Varying an antibody against a single-stranded DNA-binding protein

The target is a single-stranded DNA-binding protein from Burkholderiales, possibly one domain of it. The site spans several strands and neighbouring loops, mixing hydrophobic side chains with lysines. All structures and binding outcomes here come from computed predictions, not measurements.

Target sequence: MIDALISGRLYGVAKRGTGKTGNTYTTAKVKVASGSGETLLCSVIAFDEKAQAALLALDDGDSVALSGSLTPKVYEDKNGATRPSLDLVAHAILTAYHVKHKRQAMTGGGDGN

Starting antibody Fv: VH: QVQLQESGPGLVKPSETLSLTCTVSGFSVSDYEVHWVRQAPGKGLEWLGVILTDEETYYNTPFTSRLTISVDTSKNQFSLKLSSVTAADTAVYYCARDDQLPLDHWGQGTLVTVSS VL: EIVLTQSPDFQSVTPKEKVTITCRASQSVYPLLHWYQQKPDQSPKLLIKHADQLESGIPSRFSGSGSGTDFTLTINSLEAEDAATYYCQQSFSNLWTFGQGTKLEIK

Predicted complex (target, then binder):
Amino acid sequence: MIDALISGRLYGVAKRGTGKTGNTYTTAKVKVASGSGETLLCSVIAFDEKAQAALLALDDGDSVALSGSLTPKVYEDKNGATRPSLDLVAHAILTAYHVKHKRQAMTGGGDGN
Amino acid sequence: QVQLQESGPGLVKPSETLSLTCTVSGFSVSDYEVHWVRQAPGKGLEWLGVILTDEETYYNTPFTSRLTISVDTSKNQFSLKLSSVTAADTAVYYCARDDQLPLDHWGQGTLVTVSS
Amino acid sequence: EIVLTQSPDFQSVTPKEKVTITCRASQSVYPLLHWYQQKPDQSPKLLIKHADQLESGIPSRFSGSGSGTDFTLTINSLEAEDAATYYCQQSFSNLWTFGQGTKLEIK
């Protein structure tokens, strides 16, 4: 088992599912920058209620940091290069920030970006 | 109303490139992922790959060297190219929309036959 | 690659009977397993998403269950129009896979 902290930006929006027993879960995808500058896609599922709520409150492109159980996988791209694919069972959402809200606050306080 | 429709030549010669177009309506191509799935006559469904909204692609392992999926947002079209085809590539080809996990809308499919 | 193995490959059944189809994944896909129906000469149609959630417009005689590696599609009181091939599909991995299919025929 690999326990990891990852940070990145939400790709698309998180979606809630509900099983027949009433148990809920939330799925999401997160784009993560590696140390080499490559962007990786991480598939996320959360069962913890607080983690679900935090994910569902985010919009596309929002910043997020997650802790959980990581399963790295590999696949081969068109050029024969091995690329990682990341699967995460999120246990906690550690930080979350609405990028559009932060940018609006920054531009309202000054000239430029 | 969401619609997808595949089009392209029904006959392709061995060693050539199979080229298909998926024309969509009822949604913006920049908002949804589109997948390609094929089915050889009398066989099961085979996932080929997906194009994400940022145009990043993921291909099923046997096809990584031969498959190209692309999008033209000005035409509301997705494209599939499969190079170096053989008779084993004879199939009905589908495009389908990803509503974030399941494929909720499928095209009608187009048969492509690879034959001399 | 996540392999999905369906059972049975083929089943001939009498109308009004209960039918059970299974799908086993080579590793956990959590509840991210979906079921499709394909009638002869038609495109596949989504029946059940996320293991057990019936898609809008699908008759209530269809139901799904399972999580992790073992999943079941159930048809209560089979109707003649249910003659079709049924596929499971996982979406947990970024590389999707389908099961090999289960063909149902009506006696």

The prefixes H: and L: mark the antibody's heavy and light chains, and unprefixed residues belong to the target. Numbering is sequential along each chain. Each trial is compared with the current lead, initially the starting design, and substitutions carry forward only where stated.

Problem 1. L:tyrosine 30 to arginine and L:proline 31 to alanine replace a ring resting on Ile45, Phe47 and Val89 and a contact with Tyr25. Is the target held more firmly?

Solution. No, less firmly, by prediction. The variant has no reliable pose, but charged arginine plausibly suits that hydrophobic patch poorly, and losing proline may loosen the loop.

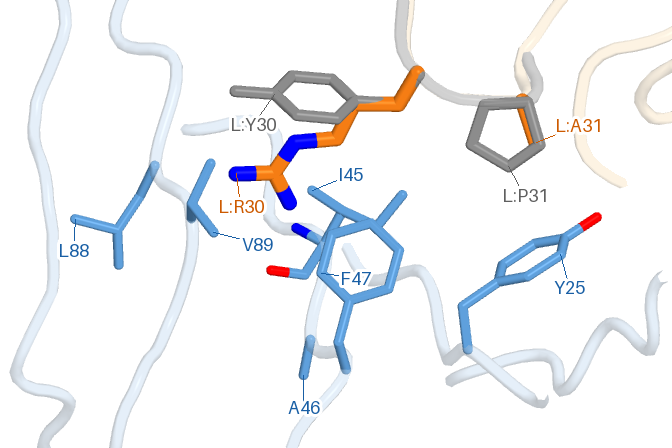
L:Arg30 and L:Ala31 are overlaid on the earlier pose near Tyr25, Ile45, Phe47 and Val89, with old side chains gray, new ones orange and target residues blue. Only one of the repeated predictions is pictured each time, with dashes for its possible hydrogen bonds; the discussion ignores those that don't recur across predictions.

Problem 2. L:tyrosine 30 to valine changes the same ring, while L:histidine 50 to phenylalanine replaces a residue that touches and hydrogen-bonds to Tyr25. Is this variant predicted to be the better binder?

Solution. No, it is predicted to be far worse, and its contacts are uncertain. Valine may be too short to cover the patch, and phenylalanine cannot make histidine's hydrogen bond.

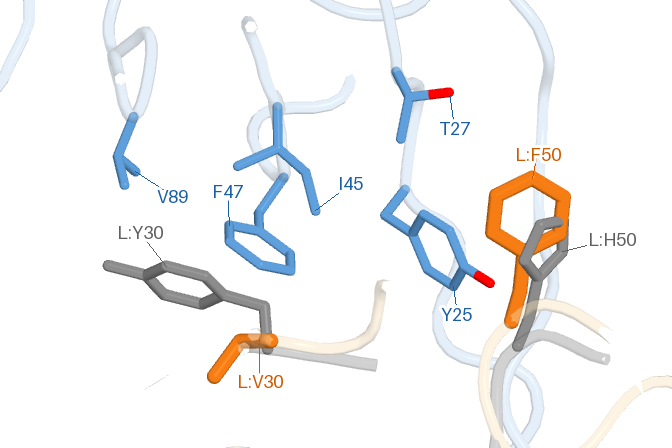
The substitutions to L:Val30 and L:Phe50 appear with Tyr25, Ile45, Phe47 and Val89.

Problem 3. L:His50 bonds to Tyr25, and L:Ser93 only grazes Asp87. Weaker or stronger: the binder with L:histidine 50 to phenylalanine and L:serine 93 to asparagine?

Solution. Much weaker in the prediction, with no dependable structure. Suspicion falls on L:Phe50, shared with the previous trial, although neither trial isolates it.

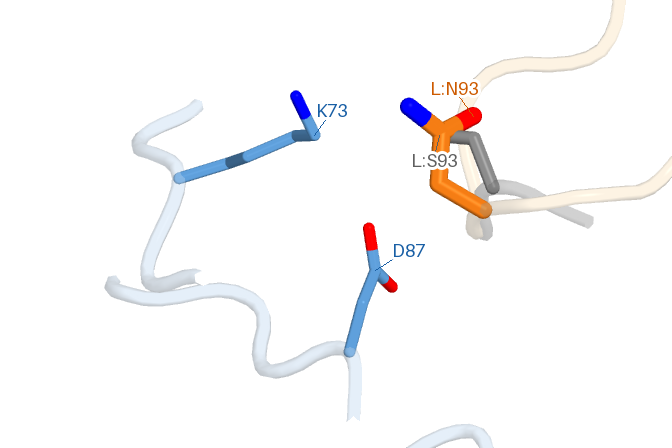
L:serine 93 to asparagine is laid onto the earlier pose beside Lys73 and Asp87.

Problem 4. H:Glu56 forms a salt bridge with Lys31. Can I order H:glutamate 56 to serine without worrying about losing binding?

Solution. Yes, predicted binding holds about steady, though the current lead stays. Serine hydrogen-bonds to Lys31, which suggests that a full negative charge is dispensable here.

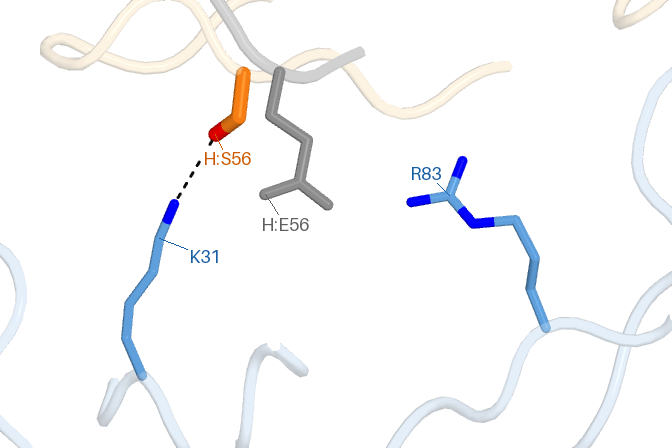
H:glutamate 56 to serine is shown with Lys31 and Arg83.

Problem 5. H:Gln100 lies against Lys15, and L:Tyr30 covers the patch around Phe47. What do H:glutamine 100 to methionine and L:tyrosine 30 to leucine do to affinity?

Solution. They lower predicted affinity sharply, leaving no trustworthy pose. Leucine is hydrophobic but lacks a broad, flat ring, so shape may matter on this patch. The methionine could also be responsible.

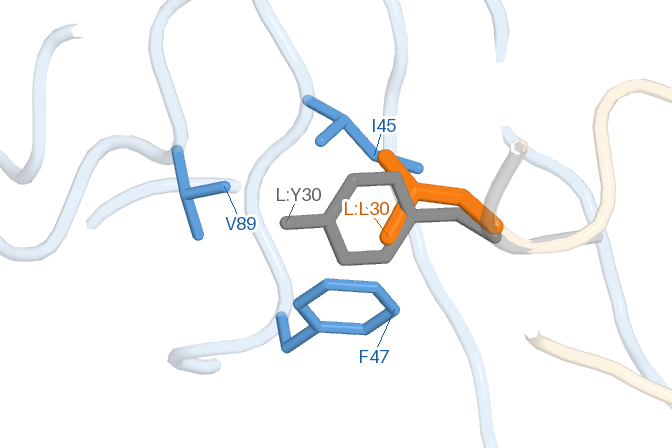
L:tyrosine 30 to leucine is overlaid on the earlier pose by Ile45, Phe47 and Val89.

Problem 6. L:Asp52 touches Lys20 and hydrogen-bonds to its backbone, while L:Gln53 bonds to the backbone of Thr18. I'm curious: do L:aspartate 52 to asparagine and L:glutamine 53 to threonine leave the target bound more firmly?

Solution. No, far less firmly, as modelled. The new contacts are unclear, but the shorter threonine may fail to reach Thr18, and asparagine gives up a negative charge beside a lysine.

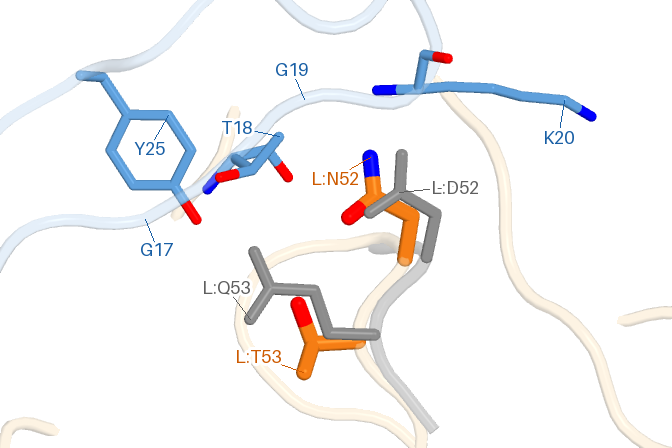
The substitutions to L:Asn52 and L:Thr53 appear with Thr18, Gly19 and Lys20.

Problem 7. H:glutamate 56 to asparagine puts a neutral amide in place of a salt-bridge partner of Lys31. Is this variant predicted to bind better?

Solution. No, it is predicted to bind far worse and cannot be placed reliably. Lost charge alone is an unlikely cause, since serine is tolerated, and the contacts leave the difference unexplained.

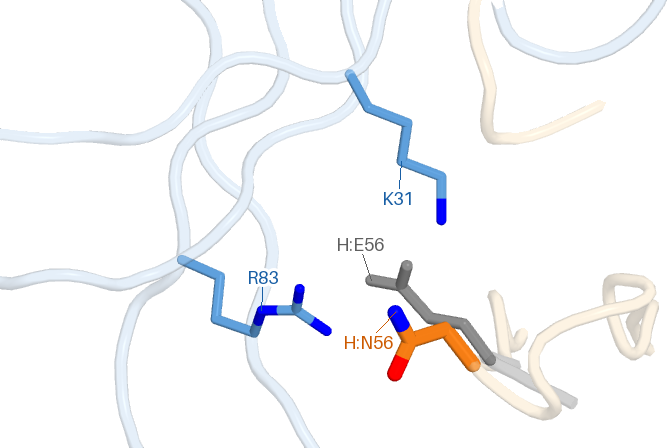
H:glutamate 56 to asparagine is laid onto the earlier pose near Lys31 and Arg83.

Problem 8. L:Asp52 sits against Lys20 and bonds to its backbone. Weaker or stronger: the binder with L:aspartate 52 to tyrosine?

Solution. Neither. Predicted binding is comparable, and the current lead stays. Tyrosine lies along Thr18, Gly19 and Lys20 and hydrogen-bonds to the backbone of the first two, which probably offsets the lost bond.

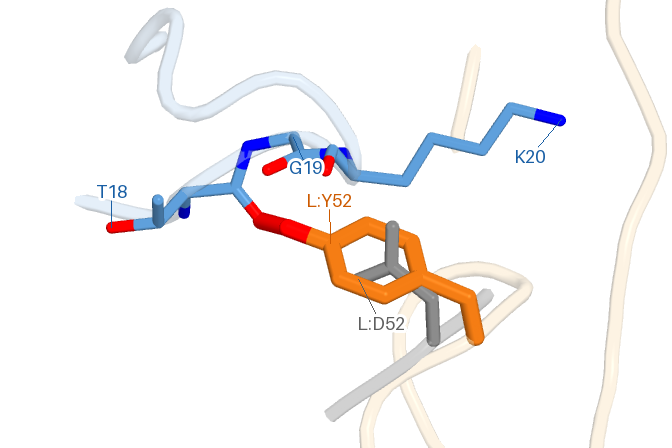
L:aspartate 52 to tyrosine is shown with Thr18, Gly19 and Lys20.

Problem 9. H:Leu52 rests on Tyr11, and L:Asp52 engages Lys20. Can I order H:leucine 52 to threonine with L:aspartate 52 to asparagine and expect to keep binding?

Solution. No, predicted binding drops steeply, and no clear pose emerges. The smaller, more polar threonine may cover Tyr11 poorly. Asparagine may contribute too, although the tyrosine variant suggests that its position needs no charge.

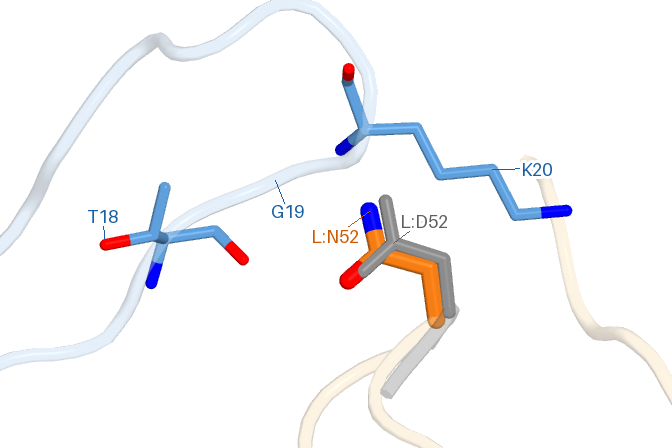
L:aspartate 52 to asparagine is overlaid on the earlier pose beside Thr18, Gly19 and Lys20.

Problem 10. H:Thr53 hydrogen-bonds to Tyr11 through both backbone and side chain, and L:Pro31 touches Tyr25. What do H:threonine 53 to isoleucine and L:proline 31 to phenylalanine do to affinity?

Solution. They greatly lower computed affinity. Isoleucine lacks the bonding hydroxyl and phenylalanine may crowd Tyr25, but without a dependable pose either explanation is tentative.

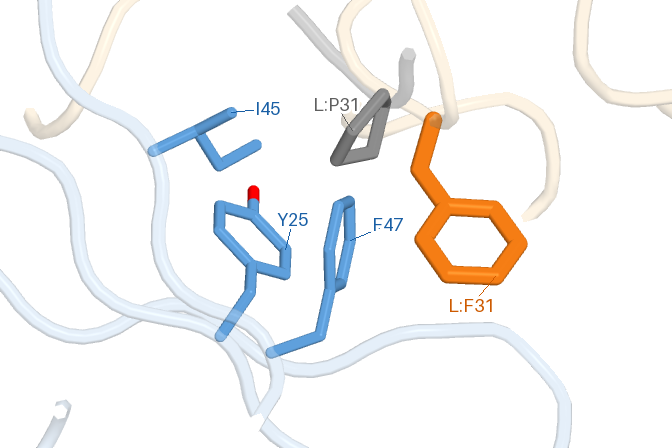
L:proline 31 to phenylalanine appears with Tyr25, Ile45 and Phe47.

Problem 11. H:Asp54 makes a salt bridge with Lys31, and L:Gln27 hydrogen-bonds to Lys73. In your view, do H:aspartate 54 to tyrosine and L:glutamine 27 to aspartate give a firmer hold than the current lead has?

Solution. No, the predicted hold is less firm, and the geometry is uncertain. Tyrosine cannot form the salt bridge, and the new aspartate, despite its suitable charge, may fall short of Lys73.

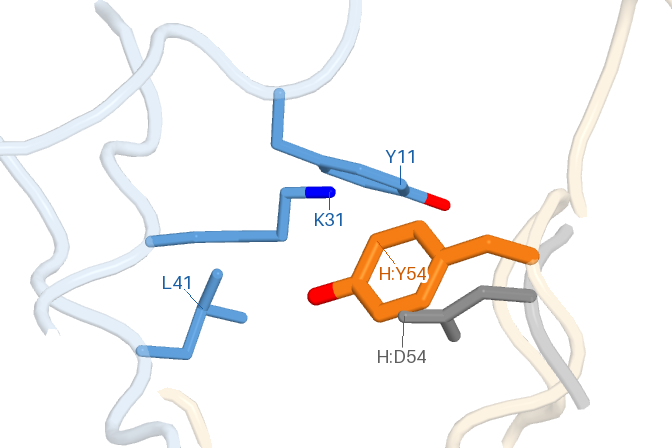
H:aspartate 54 to tyrosine is shown with Tyr11, Lys31 and Leu41.

Problem 12. H:Tyr59 leans on Lys78, and L:Phe92 on Ile45 and Asp87. Is the variant with H:tyrosine 59 to glutamate and L:phenylalanine 92 to asparagine predicted to be the better binder?

Solution. No, it is predicted to be far worse, with no settled pose. Removing both aromatic rings probably costs packing that smaller polar groups cannot supply, though their separate effects are unknown.

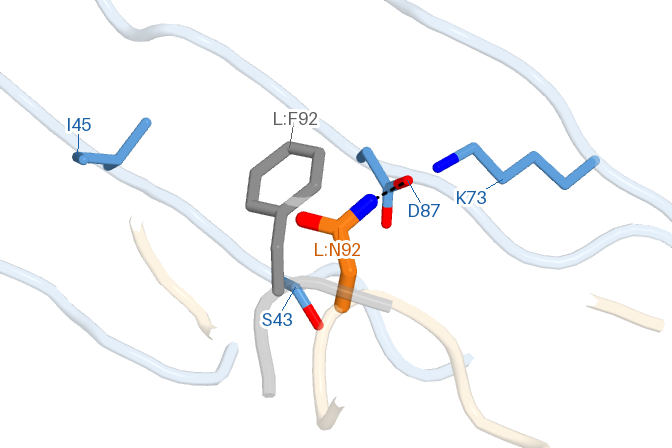
L:phenylalanine 92 to asparagine appears with Ser43, Ile45, Lys73 and Asp87.

Problem 13. H:Asp98 has no consistent contact with the target, while H:Gln100 touches Lys15. Weaker or stronger: the binder with H:aspartate 98 to glutamate and H:glutamine 100 to aspartate?

Solution. Much stronger, by prediction, and both substitutions enter the current lead. H:Glu98 forms a salt bridge with Lys29, and H:Asp100 stays against Lys15. Elsewhere, H:Leu52 gains contact with Leu41 and H:Tyr58 loses Tyr75. Glutamate's longer reach and the added negative charge near Lys15 could each help, and this trial cannot separate them.

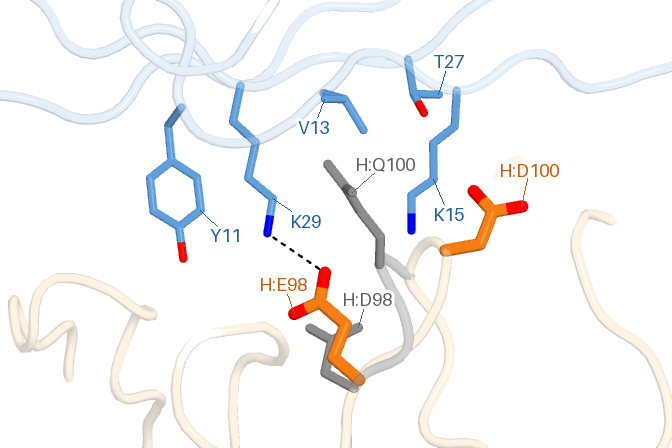
The substitutions to H:Glu98 and H:Asp100 appear with Tyr11, Lys15, Thr27 and Lys29.

Problem 14. H:Glu98 now pairs with Lys29. L:Asn94 touches Leu41 and hydrogen-bonds to its backbone and to Ser43. Can I order H:glutamate 98 to serine with L:asparagine 94 to leucine without risking binding?

Solution. Yes, binding is expected to improve, and this variant becomes the current lead. H:Ser98 makes no lasting contact, while L:Leu94 nestles against Tyr75 and Ser85. H:Tyr58 regains Tyr75, H:Thr64 hydrogen-bonds to Glu76 and L:Ser93 to Asp87, and H:Leu52 leaves Leu41. The new packing and bonds may outweigh those lost, and the Lys29 salt bridge appears dispensable in this combination.

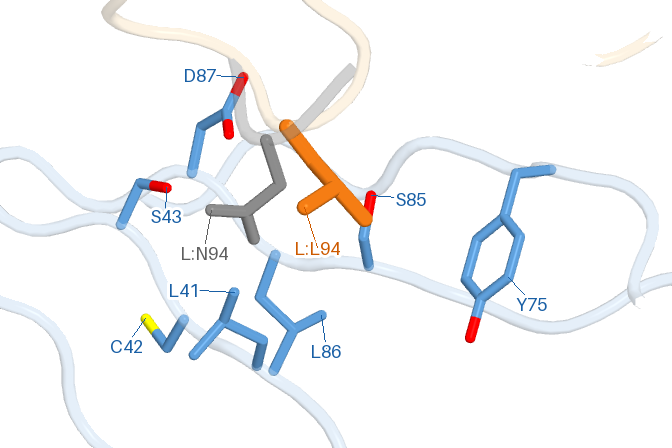
L:asparagine 94 to leucine is shown with Leu41, Ser43, Tyr75 and Ser85.

Problem 15. H:Thr53 bonds to Tyr11, and L:Leu94 meets Tyr75 and Ser85. What do H:threonine 53 to aspartate and L:leucine 94 to aspartate do to affinity?

Solution. They lower predicted affinity severely, and the new contacts cannot be read with confidence. Burying a charge beside Tyr75 is probably costly, and the other aspartate may disturb the bonding to Tyr11.

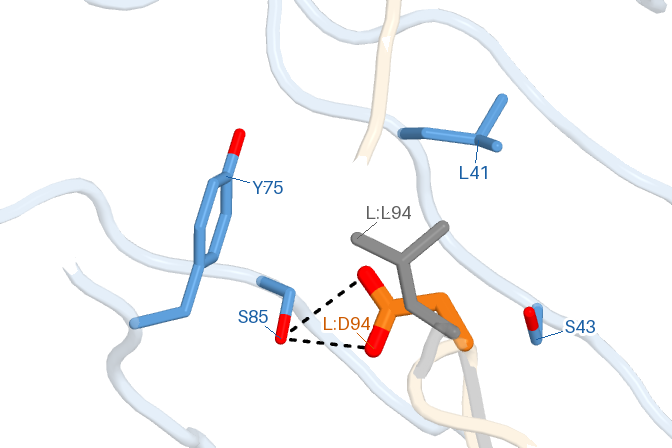
L:leucine 94 to aspartate appears with Leu41, Ser43, Tyr75 and Ser85.

Problem 16. L:Ser91 makes no persistent contact with the target. I would welcome your guess: does L:serine 91 to glycine leave the target bound more firmly?

Solution. Yes, more firmly, as computed, and the substitution joins the current lead. Glycine has no steady contact either, but neighbouring L:Phe92 now reaches Val44, while H:Leu101 loses Thr27 and L:Pro31 loses a contact with Ile45. Glycine's backbone freedom may let the loop seat the phenylalanine better.

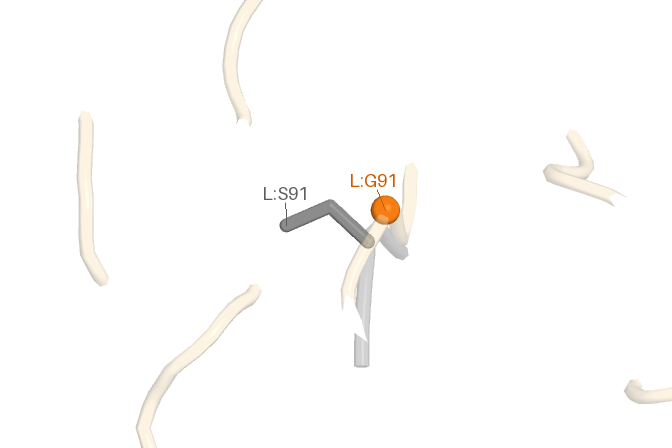
L:serine 91 to glycine is shown with no target residue near enough to draw.

Problem 17. H:Tyr58 spans Leu41 and Tyr75, and L:Gln53 hydrogen-bonds to the backbone of Thr18. Is the variant with H:tyrosine 58 to methionine and L:glutamine 53 to alanine predicted to bind better?

Solution. No, it is predicted to bind far worse. Methionine keeps Leu41 but loses Tyr75, and alanine no longer engages the target. Either loss, or both, could explain the drop.

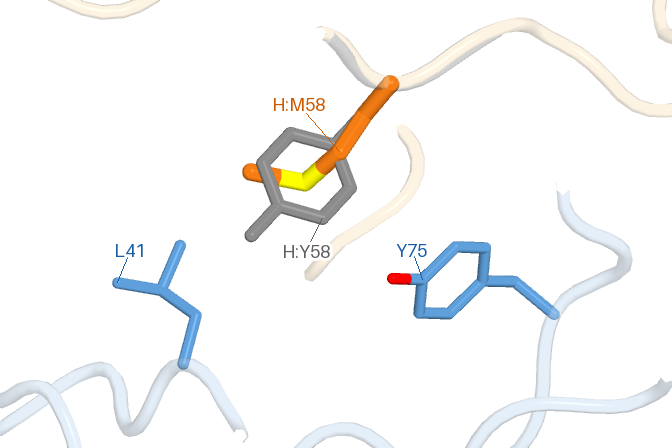
H:tyrosine 58 to methionine appears with Leu41 and Tyr75.

The best design overall comes from trial 16 and is predicted to bind far better than the start. It differs from the start at H:Ser98, H:Asp100, L:Gly91 and L:Leu94.

Final sequence: VH: QVQLQESGPGLVKPSETLSLTCTVSGFSVSDYEVHWVRQAPGKGLEWLGVILTDEETYYNTPFTSRLTISVDTSKNQFSLKLSSVTAADTAVYYCARSDDLPLDHWGQGTLVTVSS VL: EIVLTQSPDFQSVTPKEKVTITCRASQSVYPLLHWYQQKPDQSPKLLIKHADQLESGIPSRFSGSGSGTDFTLTINSLEAEDAATYYCQQGFSLLWTFGQGTKLEIK

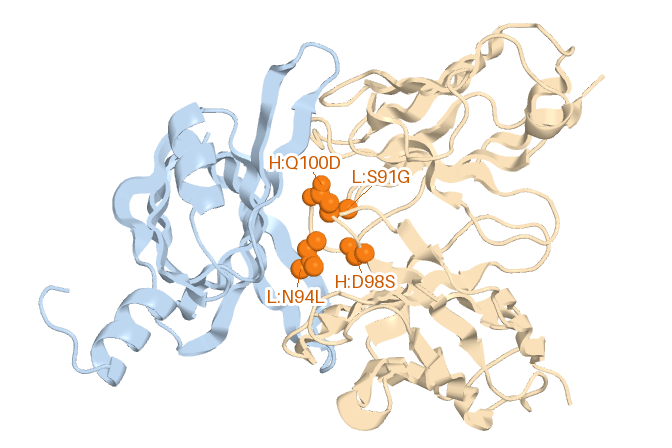
The whole final complex shows the target in pale blue, the binder in pale orange and the side chains that differ from the start as orange spheres.

Against this target, the predictions favor aromatic and hydrophobic cover across the strands: L:Tyr30 over Ile45, Phe47 and Val89, L:Phe92 over Val44 and Ile45, H:Tyr58 across Leu41 and Tyr75, and L:Leu94 beside Tyr75. They also favor flexible L:Gly91, the only improvement traced to a single substitution. The evidence for the other positions in this group comes from paired changes.

Around that surface, the favored design places acids near lysines, with H:Asp54 at Lys31 and H:Asp99 and H:Asp100 at Lys15. It keeps hydrophobic H:Leu52 and the hydroxyl of H:Thr53 at Tyr11, and the long amide of L:Gln53 at the Thr18 backbone. H:Ser56 and L:Tyr52 are tolerated alternatives that both retain hydrogen bonding to the target.

The predictions argue against H:Asn56 and, less directly, against removing the interface's aromatic rings, replacing L:Pro31, or introducing L:Phe50 or L:Asn52. Although the site is rich in lysines, they also discourage putting charge where the binder meets hydrophobic or aromatic surface.